# Reshaping a minibinder against *Acidaminococcus intestini* single-stranded DNA-binding protein

The target is the single-stranded DNA-binding protein of *Acidaminococcus intestini*.

Target sequence: MNNVNLMGRLTRDPEARTTQSGQSVASFTLAVDRSTKGPKGEKETDFINCVAFGKTAEVVCTYVSKGQRLIVQGRIQTGSYTDKNGNKRYTTNISVSTVEFVEKKERHDQSPMDSFGDGRAKSSWEAQPMQFDEEVPF

Starting binder: QFFFPPPPPSSSSERLDRLLQFLPFLLNALRDAEDEDDELRREIREFVEEIKEEVKAIAREEDGEEVEIEVKNDDGEYEYVIRLTP

Predicted complex (target, then binder):
Amino acid sequence: MNNVNLMGRLTRDPEARTTQSGQSVASFTLAVDRSTKGPKGEKETDFINCVAFGKTAEVVCTYVSKGQRLIVQGRIQTGSYTDKNGNKRYTTNISVSTVEFVEKKERHDQSPMDSFGDGRAKSSWEAQPMQFDEEVPF
Amino acid sequence: QFFFPPPPPSSSSERLDRLLQFLPFLLNALRDAEDEDDELRREIREFVEEIKEEVKAIAREEDGEEVEIEVKNDDGEYEYVIRLTP
């Protein structure tokens, strides 16, 4: 069984790539704080690489940005590469299956105003044009 | 250097490391699609080739010499070798 659940904050905006046929992939890193301190009492944070495909990738790239919290569920995937200096490096990524939002992204930040507000300047209240109608900017 | 304003972490070495960390994931995804989804396999191969071309582009920016990079998936069953030629 290989299943992991994490909550952390994105260290930067997600990186997205899309194929010619429209398949998306997203890569991002979560900063996850440890519950314990280091040997000198310092706070310790783990940086966990995550990758998502398809709809999940689109959702992440559309709605999540640097500094926001995210819950991911997925599985651990490992690998390795030999770097340009000949040193073997081991990789660990989370293959993301689902995401959940933690912070209030606001269900709707748009007010209905957008649908009808343009042509009706509410000048009646504040903007009764009076004496200020010219010397505007310097 | 300016302290800590992390200026853009745009060092070629950092970019290269991020790309190389991504390839093993793609090799795992290619294995997982091996027997079921030819379209997904084709799309994954497209990502691999795009990443390889970016890796080569970075090597040219650094005036790098020819380098051979080996990438493996989690069980080592899938392996790619990327030859960087300036």

All structures and binding effects described here are computed predictions, not experimental measurements.

## Mutant 1: Ala29 to Phe

Swapping binder Ala29 to Phe is expected to hurt. The alanine, in the first helix, rests against target Phe53, whereas the mutant cannot be placed on the target with confidence. A second ring may simply not fit where a methyl group does. The starting design remains the current lead.

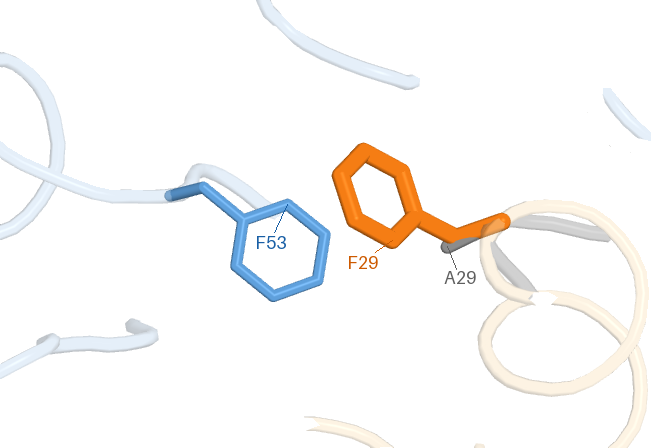
Ala29 to Phe beside target Phe53, overlaid on the earlier pose, with the old side chain gray, the new one orange and target residues blue. Dashes in these pictures mark polar contacts in a single prediction; some don't hold up in repeat predictions, and the text doesn't count them.

## Mutant 2: Pro24 to His

With binder Pro24 changed to His, predicted affinity is lower. The proline sits in the first helix against target Gly79 and Thr91, and no reliable arrangement emerges with histidine. Glycine leaves the target's backbone exposed, which plausibly suits a compact, nonpolar ring better than a larger, polar one. Pro24 stays.

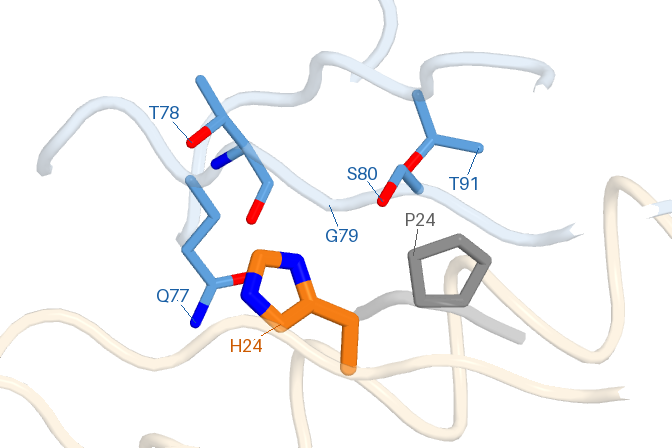
Pro24 to His, near target Gln77, Thr78, Gly79, Ser80 and Thr91.

## Mutant 3: Leu20 to Tyr, Pro24 to Lys, Phe25 to Leu and Glu39 to Asn

These four binder swaps together are expected to hurt badly, and none is kept. In the first helix, Leu20 lies against target Tyr81, Pro24 against Gly79 and Thr91, and Phe25 against Val51, Phe53, Gln77 and Ser95. Binder Glu39, in the second helix, only grazes target Ser21. The mutant's placement is too uncertain to read new contacts from. Losing the proline again is a reasonable suspect, but the swaps cannot be separated.

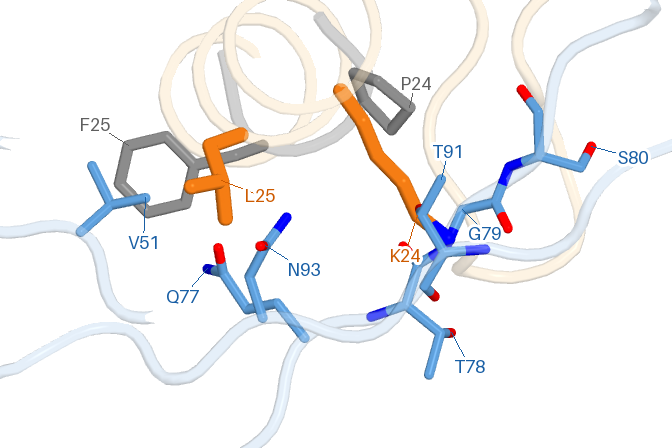
Phe25 to Leu and Pro24 to Lys, overlaid on the earlier pose, with target residues including Val51, Gly79 and Thr91.

## Mutant 4: Phe25 to Ala and Glu43 to Asp

Predicted affinity rises when binder Phe25 becomes Ala and Glu43 becomes Asp, making this the current lead. Ala25 keeps target Val51 but gives up Phe53, Gln77 and Ser95. In the second helix, Asp43 retains the packing on target Thr19 and Gln23 and the hydrogen bond to Ser21, and adds a hydrogen bond to Thr19.

Elsewhere, binder Asp32 gains a hydrogen bond to target Gln77, and binder Leu16 meets target Lys84. Removing the bulky ring may let the first helix settle better, though this mutant alone cannot assign the credit.

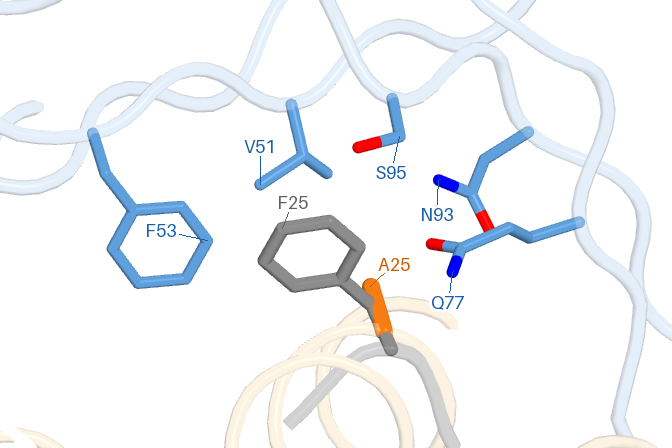
Phe25 to Ala, with target Val51, Phe53, Gln77, Asn93 and Ser95.

## Mutant 5: Pro7 to Gly

Changing binder Pro7 to Gly leaves predicted affinity about the same. The proline, in the N-terminal loop, just brushes target Arg12, and glycine makes no lasting contact. Binder Leu16 also lets go of target Lys84, so neither contact seems to matter much. The current lead stands.

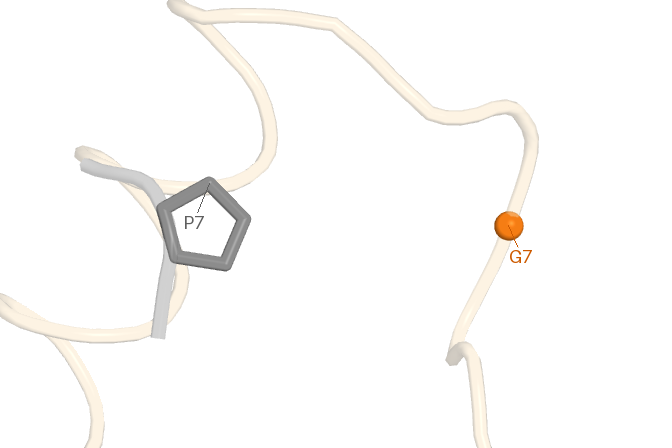
Pro7 to Gly, with the old binder overlaid on the new pose and no target residue close enough to draw.

## Mutant 6: Gln21 to Asn

Shortening binder Gln21 to Asn is expected to help, and the mutant becomes the current lead. In the first helix, glutamine hydrogen-bonds to target Asn49 and leans on Thr91. Asparagine keeps Thr91, drops Asn49 and makes a backbone hydrogen bond with target Asn93, as the starting design did. The binder shifts, and its Leu16 leaves target Lys84. The shorter amide may allow a better fit against these target strands.

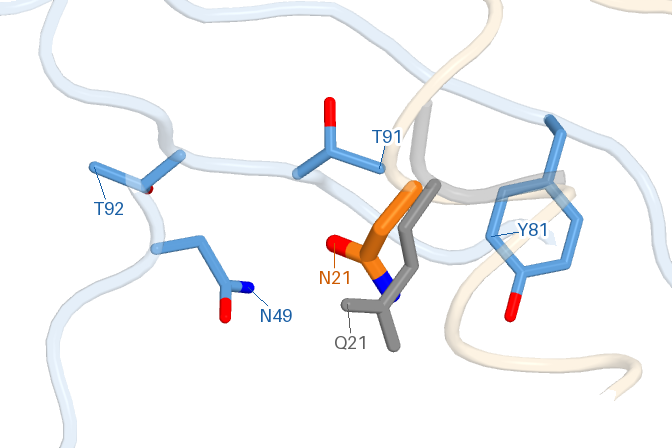
Gln21 to Asn, with target Asn49, Tyr81, Thr91 and Thr92.

## Mutant 7: Phe2 to Tyr

Binder Phe2 to Tyr is expected to make little difference. Neither ring, at the tip of the N-terminal loop, holds a persistent contact, so the added hydroxyl has no steady partner on the target. The swap is not kept.

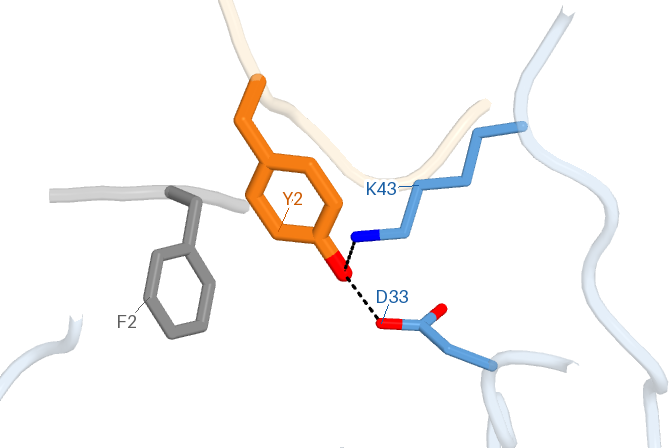
Phe2 to Tyr near target Asp33 and Lys43, with the old binder overlaid on the new pose.

## Mutant 8: Pro7 to Ala and Phe47 to Asp

Predicted affinity is far lower with binder Pro7 changed to Ala and Phe47 to Asp, and both are dropped. Position 7 has no stable contact before or after. Phe47, in the second helix, covers target Arg17, Thr18, Thr19, Gln23, Ser24, Val25 and Phe53. Aspartate reaches only Thr19 and Ser21, hydrogen-bonding to both.

The binder moves: its Leu26 finds target Val25 and its Ile44 finds Phe53, but its Asn21 and Ala25 lose target Asn93, and its Asp43 loses Gln23. Since glycine was tolerated at position 7, the likelier cause is trading a broad hydrophobic contact for a small, charged group.

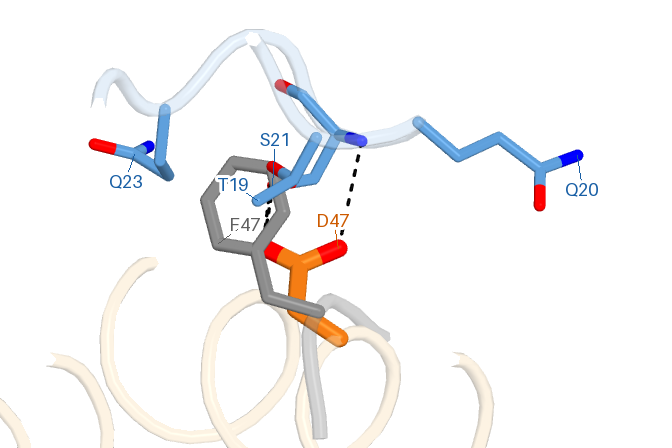
Phe47 to Asp, with target Thr19, Gln20, Ser21 and Gln23 and the old binder overlaid on the new pose.

## Mutant 9: Phe2 to Trp

Enlarging binder Phe2 to Trp has no clear effect on predicted affinity. The pose changes, but tryptophan finds no more of a foothold than phenylalanine or tyrosine. This loop position appears to lie outside the interface, and the current lead is unchanged.

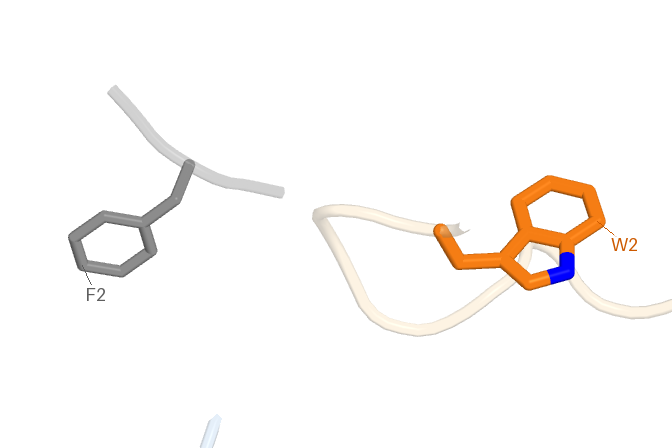
Phe2 to Trp, with the old binder overlaid on the new pose and no target residue within drawing range.

## Mutant 10: Lys52 to Ala

Binder Lys52 to Ala gives higher predicted affinity and is carried forward. Neither residue, in the second helix, steadily touches the target, and the only addition is binder Glu39 settling against target Ser21. Alanine favors helices and might steady this one, but the contacts do not explain the gain.

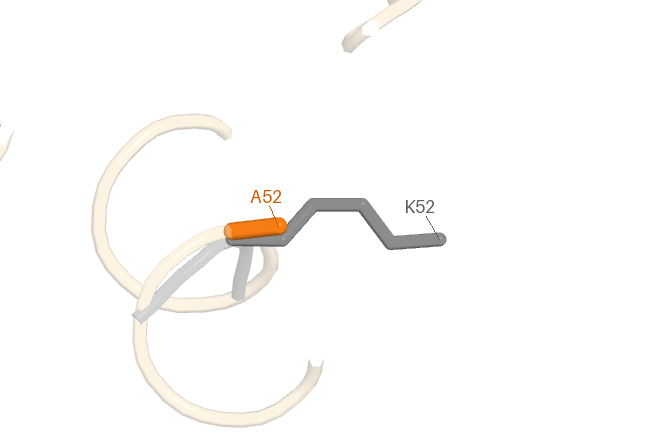
Lys52 to Ala, with no target residue near enough to show.

## Mutant 11: Leu40 to Lys

Predicted affinity hardly moves when binder Leu40 becomes Lys. The leucine, in the second helix, lies against target Gln23, while lysine holds no contact. Binder Glu39 also parts from target Ser21. Both contacts look dispensable, and the current lead keeps its leucine.

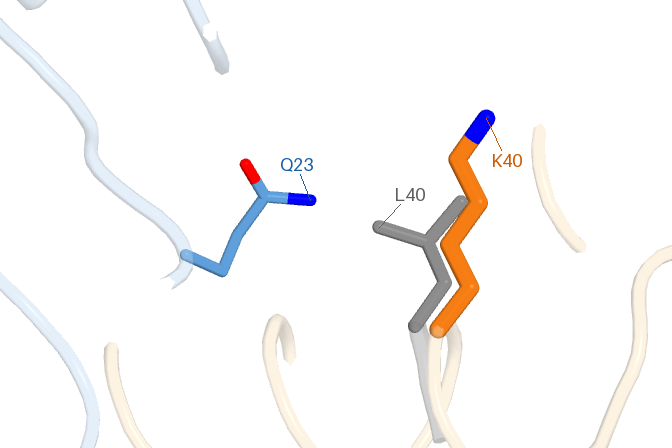
Leu40 to Lys, beside target Gln23.

## Mutant 12: Glu54 to Met

Replacing binder Glu54 with Met is expected to hurt. The glutamate forms a salt bridge from the second helix to target Arg17, which uncharged methionine neither reproduces nor replaces. As the binder shifts, its Asp43 and Phe47 lose target Gln23, and Phe47 also loses Thr18. The charge pair probably helps position the whole helix, and Glu54 stays.

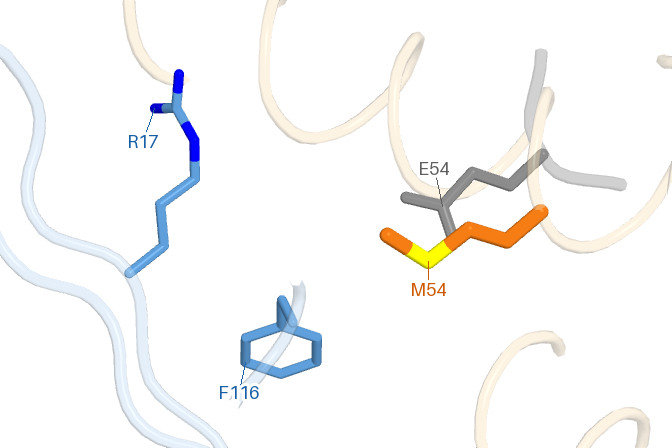
Glu54 to Met, with target Arg17 and Phe116.

## Mutant 13: Asn28 to Leu

Binder Asn28 to Leu lowers predicted affinity sharply and is discarded. From the first helix, asparagine packs against target Gln77 and hydrogen-bonds to the backbone of Thr78. Leucine is similar in size, but its side chain cannot make that bond and only skims both residues.

The binder repositions, pulling its Pro24 off target Gly79 and Thr91, and its Ala25 off Val51. New contacts, from binder Glu65 to target Lys84 and binder Ile82 to target Tyr81 and Thr82, do not compensate. The amide likely anchors this helix to the edge of the target's strand.

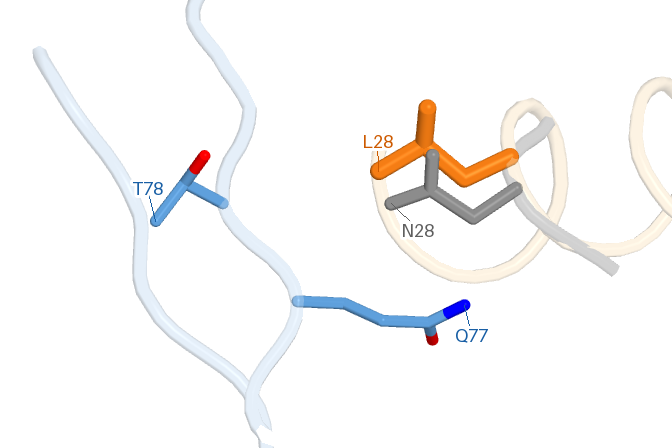
Asn28 to Leu, facing target Gln77 and Thr78.

## Mutant 14: Lys72 to Met

Swapping binder Lys72 to Met is expected to be roughly neutral. This residue in the first strand pairs with target Ser80 backbone to backbone, which methionine does equally well. Binder Arg31 is no longer close to the like-charged target Arg75, with no evident benefit. The current lead stands.

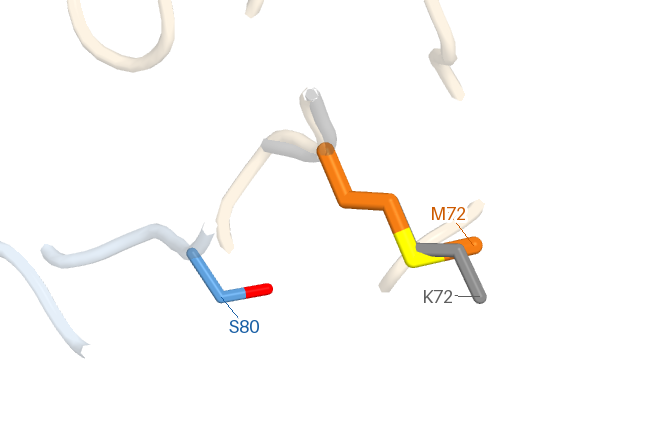
Lys72 to Met, next to target Ser80.

## Mutant 15: Asp43 to Glu

Returning binder Asp43 to Glu leaves predicted affinity essentially level, so Asp stays. Both acids hydrogen-bond to target Thr19 and Ser21 and lie against Thr19 and Gln23; only the contact between binder Glu39 and target Ser21 disappears. This points to Phe25 to Ala as the useful swap in mutant 4, although the binder has changed elsewhere since then.

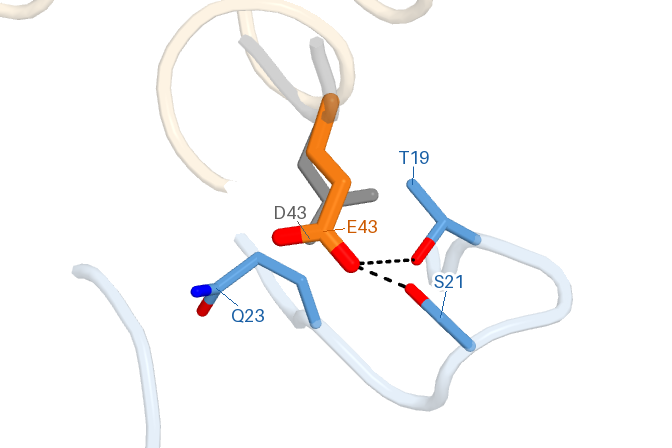
Asp43 to Glu, with target Thr19, Ser21 and Gln23.

## Mutant 16: Arg18 to Glu, Leu40 to Arg, Asp63 to Trp and Leu84 to Ile

Together, these four binder swaps are expected to help, and all are kept. In the first helix, Arg18 forms a salt bridge with target Glu15 but lies against the like-charged Arg12. Glu18 reverses this, pairing with Arg12 while sitting near Glu15. As the pose shifts, binder Arg15 takes up a salt bridge with target Glu15, though it also approaches target Arg17.

In the second helix, Arg40 hydrogen-bonds to target Gln23, where leucine only packed, and Trp63 lies against target Lys84, where aspartate had no steady contact. Position 84 in the binder's second strand stays out of contact. Binder Asp43 gains a hydrogen bond to the backbone of target Ser21 but loses Gln23, while binder Phe47 loses target Thr18 and binder Glu39 loses Ser21. Better charge pairing and the tryptophan's packing could both contribute, but no swap is tested alone.

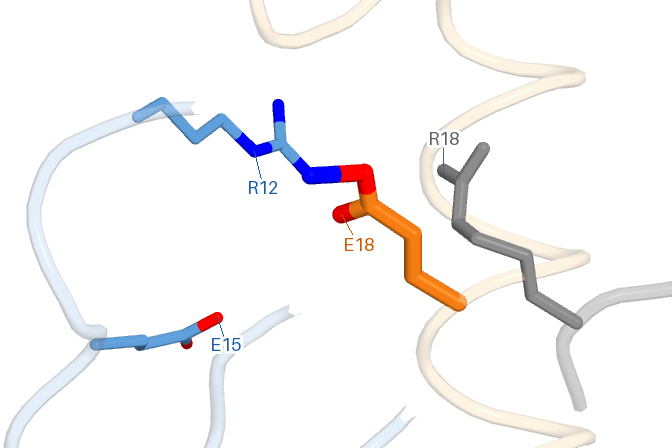
Arg18 to Glu, with target Arg12 and Glu15.

## What this target wants from a binder

The best design is mutant 16, which also inherits Ala25, Asp43, Asn21 and Ala52. Its interface is modelled with confidence, and its predicted affinity is far higher than the starting design's.

Final binder: QFFFPPPPPSSSSERLDELLNFLPALLNALRDAEDEDDERRRDIREFVEEIAEEVKAIAREEWGEEVEIEVKNDDGEYEYVIRITP

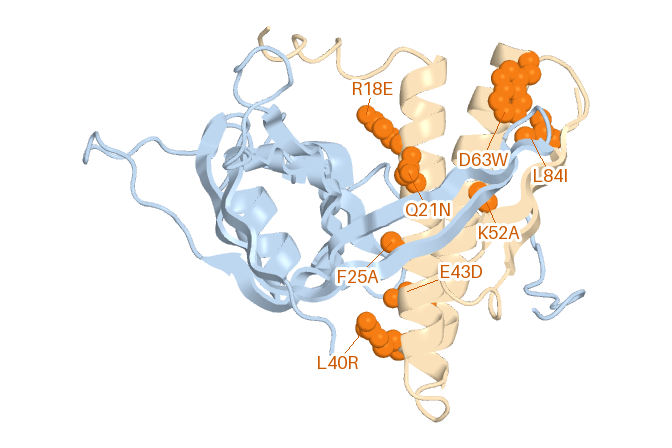
The final complex, with the target pale blue, the binder pale orange and side chains that differ from the start as orange spheres.

Along the binder's first helix, the predictions favor compact side chains: Asn21 by target Thr91 and Asn93, Pro24 on Gly79 and Thr91, Ala25 on Val51 and Ala29 on Phe53. Binder position 28 wants a hydrogen-bonding group like asparagine's for the backbone of target Thr78. Binder Leu20, Phe22 and Leu26 add nonpolar packing, and binder Asp32 pairs with target Arg75, though their individual worth is untested.

On the second helix, the predictions favor a large hydrophobic residue at 47, covering target Arg17, Thr19 and Val25, and an acid at 54 for Arg17. Either Asp or Glu serves at 43, beside target Thr19 and Ser21. Binder Glu18, Arg40 and Trp63 are supported only as a group, along with Ile84.

Binder residues 70, 72 and 74 pair through their backbones with target Thr82, Ser80 and Thr78, so preserving that strand probably matters more than the side chain at 72. The swaps at loop positions 2 and 7 offer no predicted gain. The changes to avoid are bulk at 29, a large polar replacement for Pro24, a nonpolar residue at 28, a small acid at 47 and loss of the charge at 54.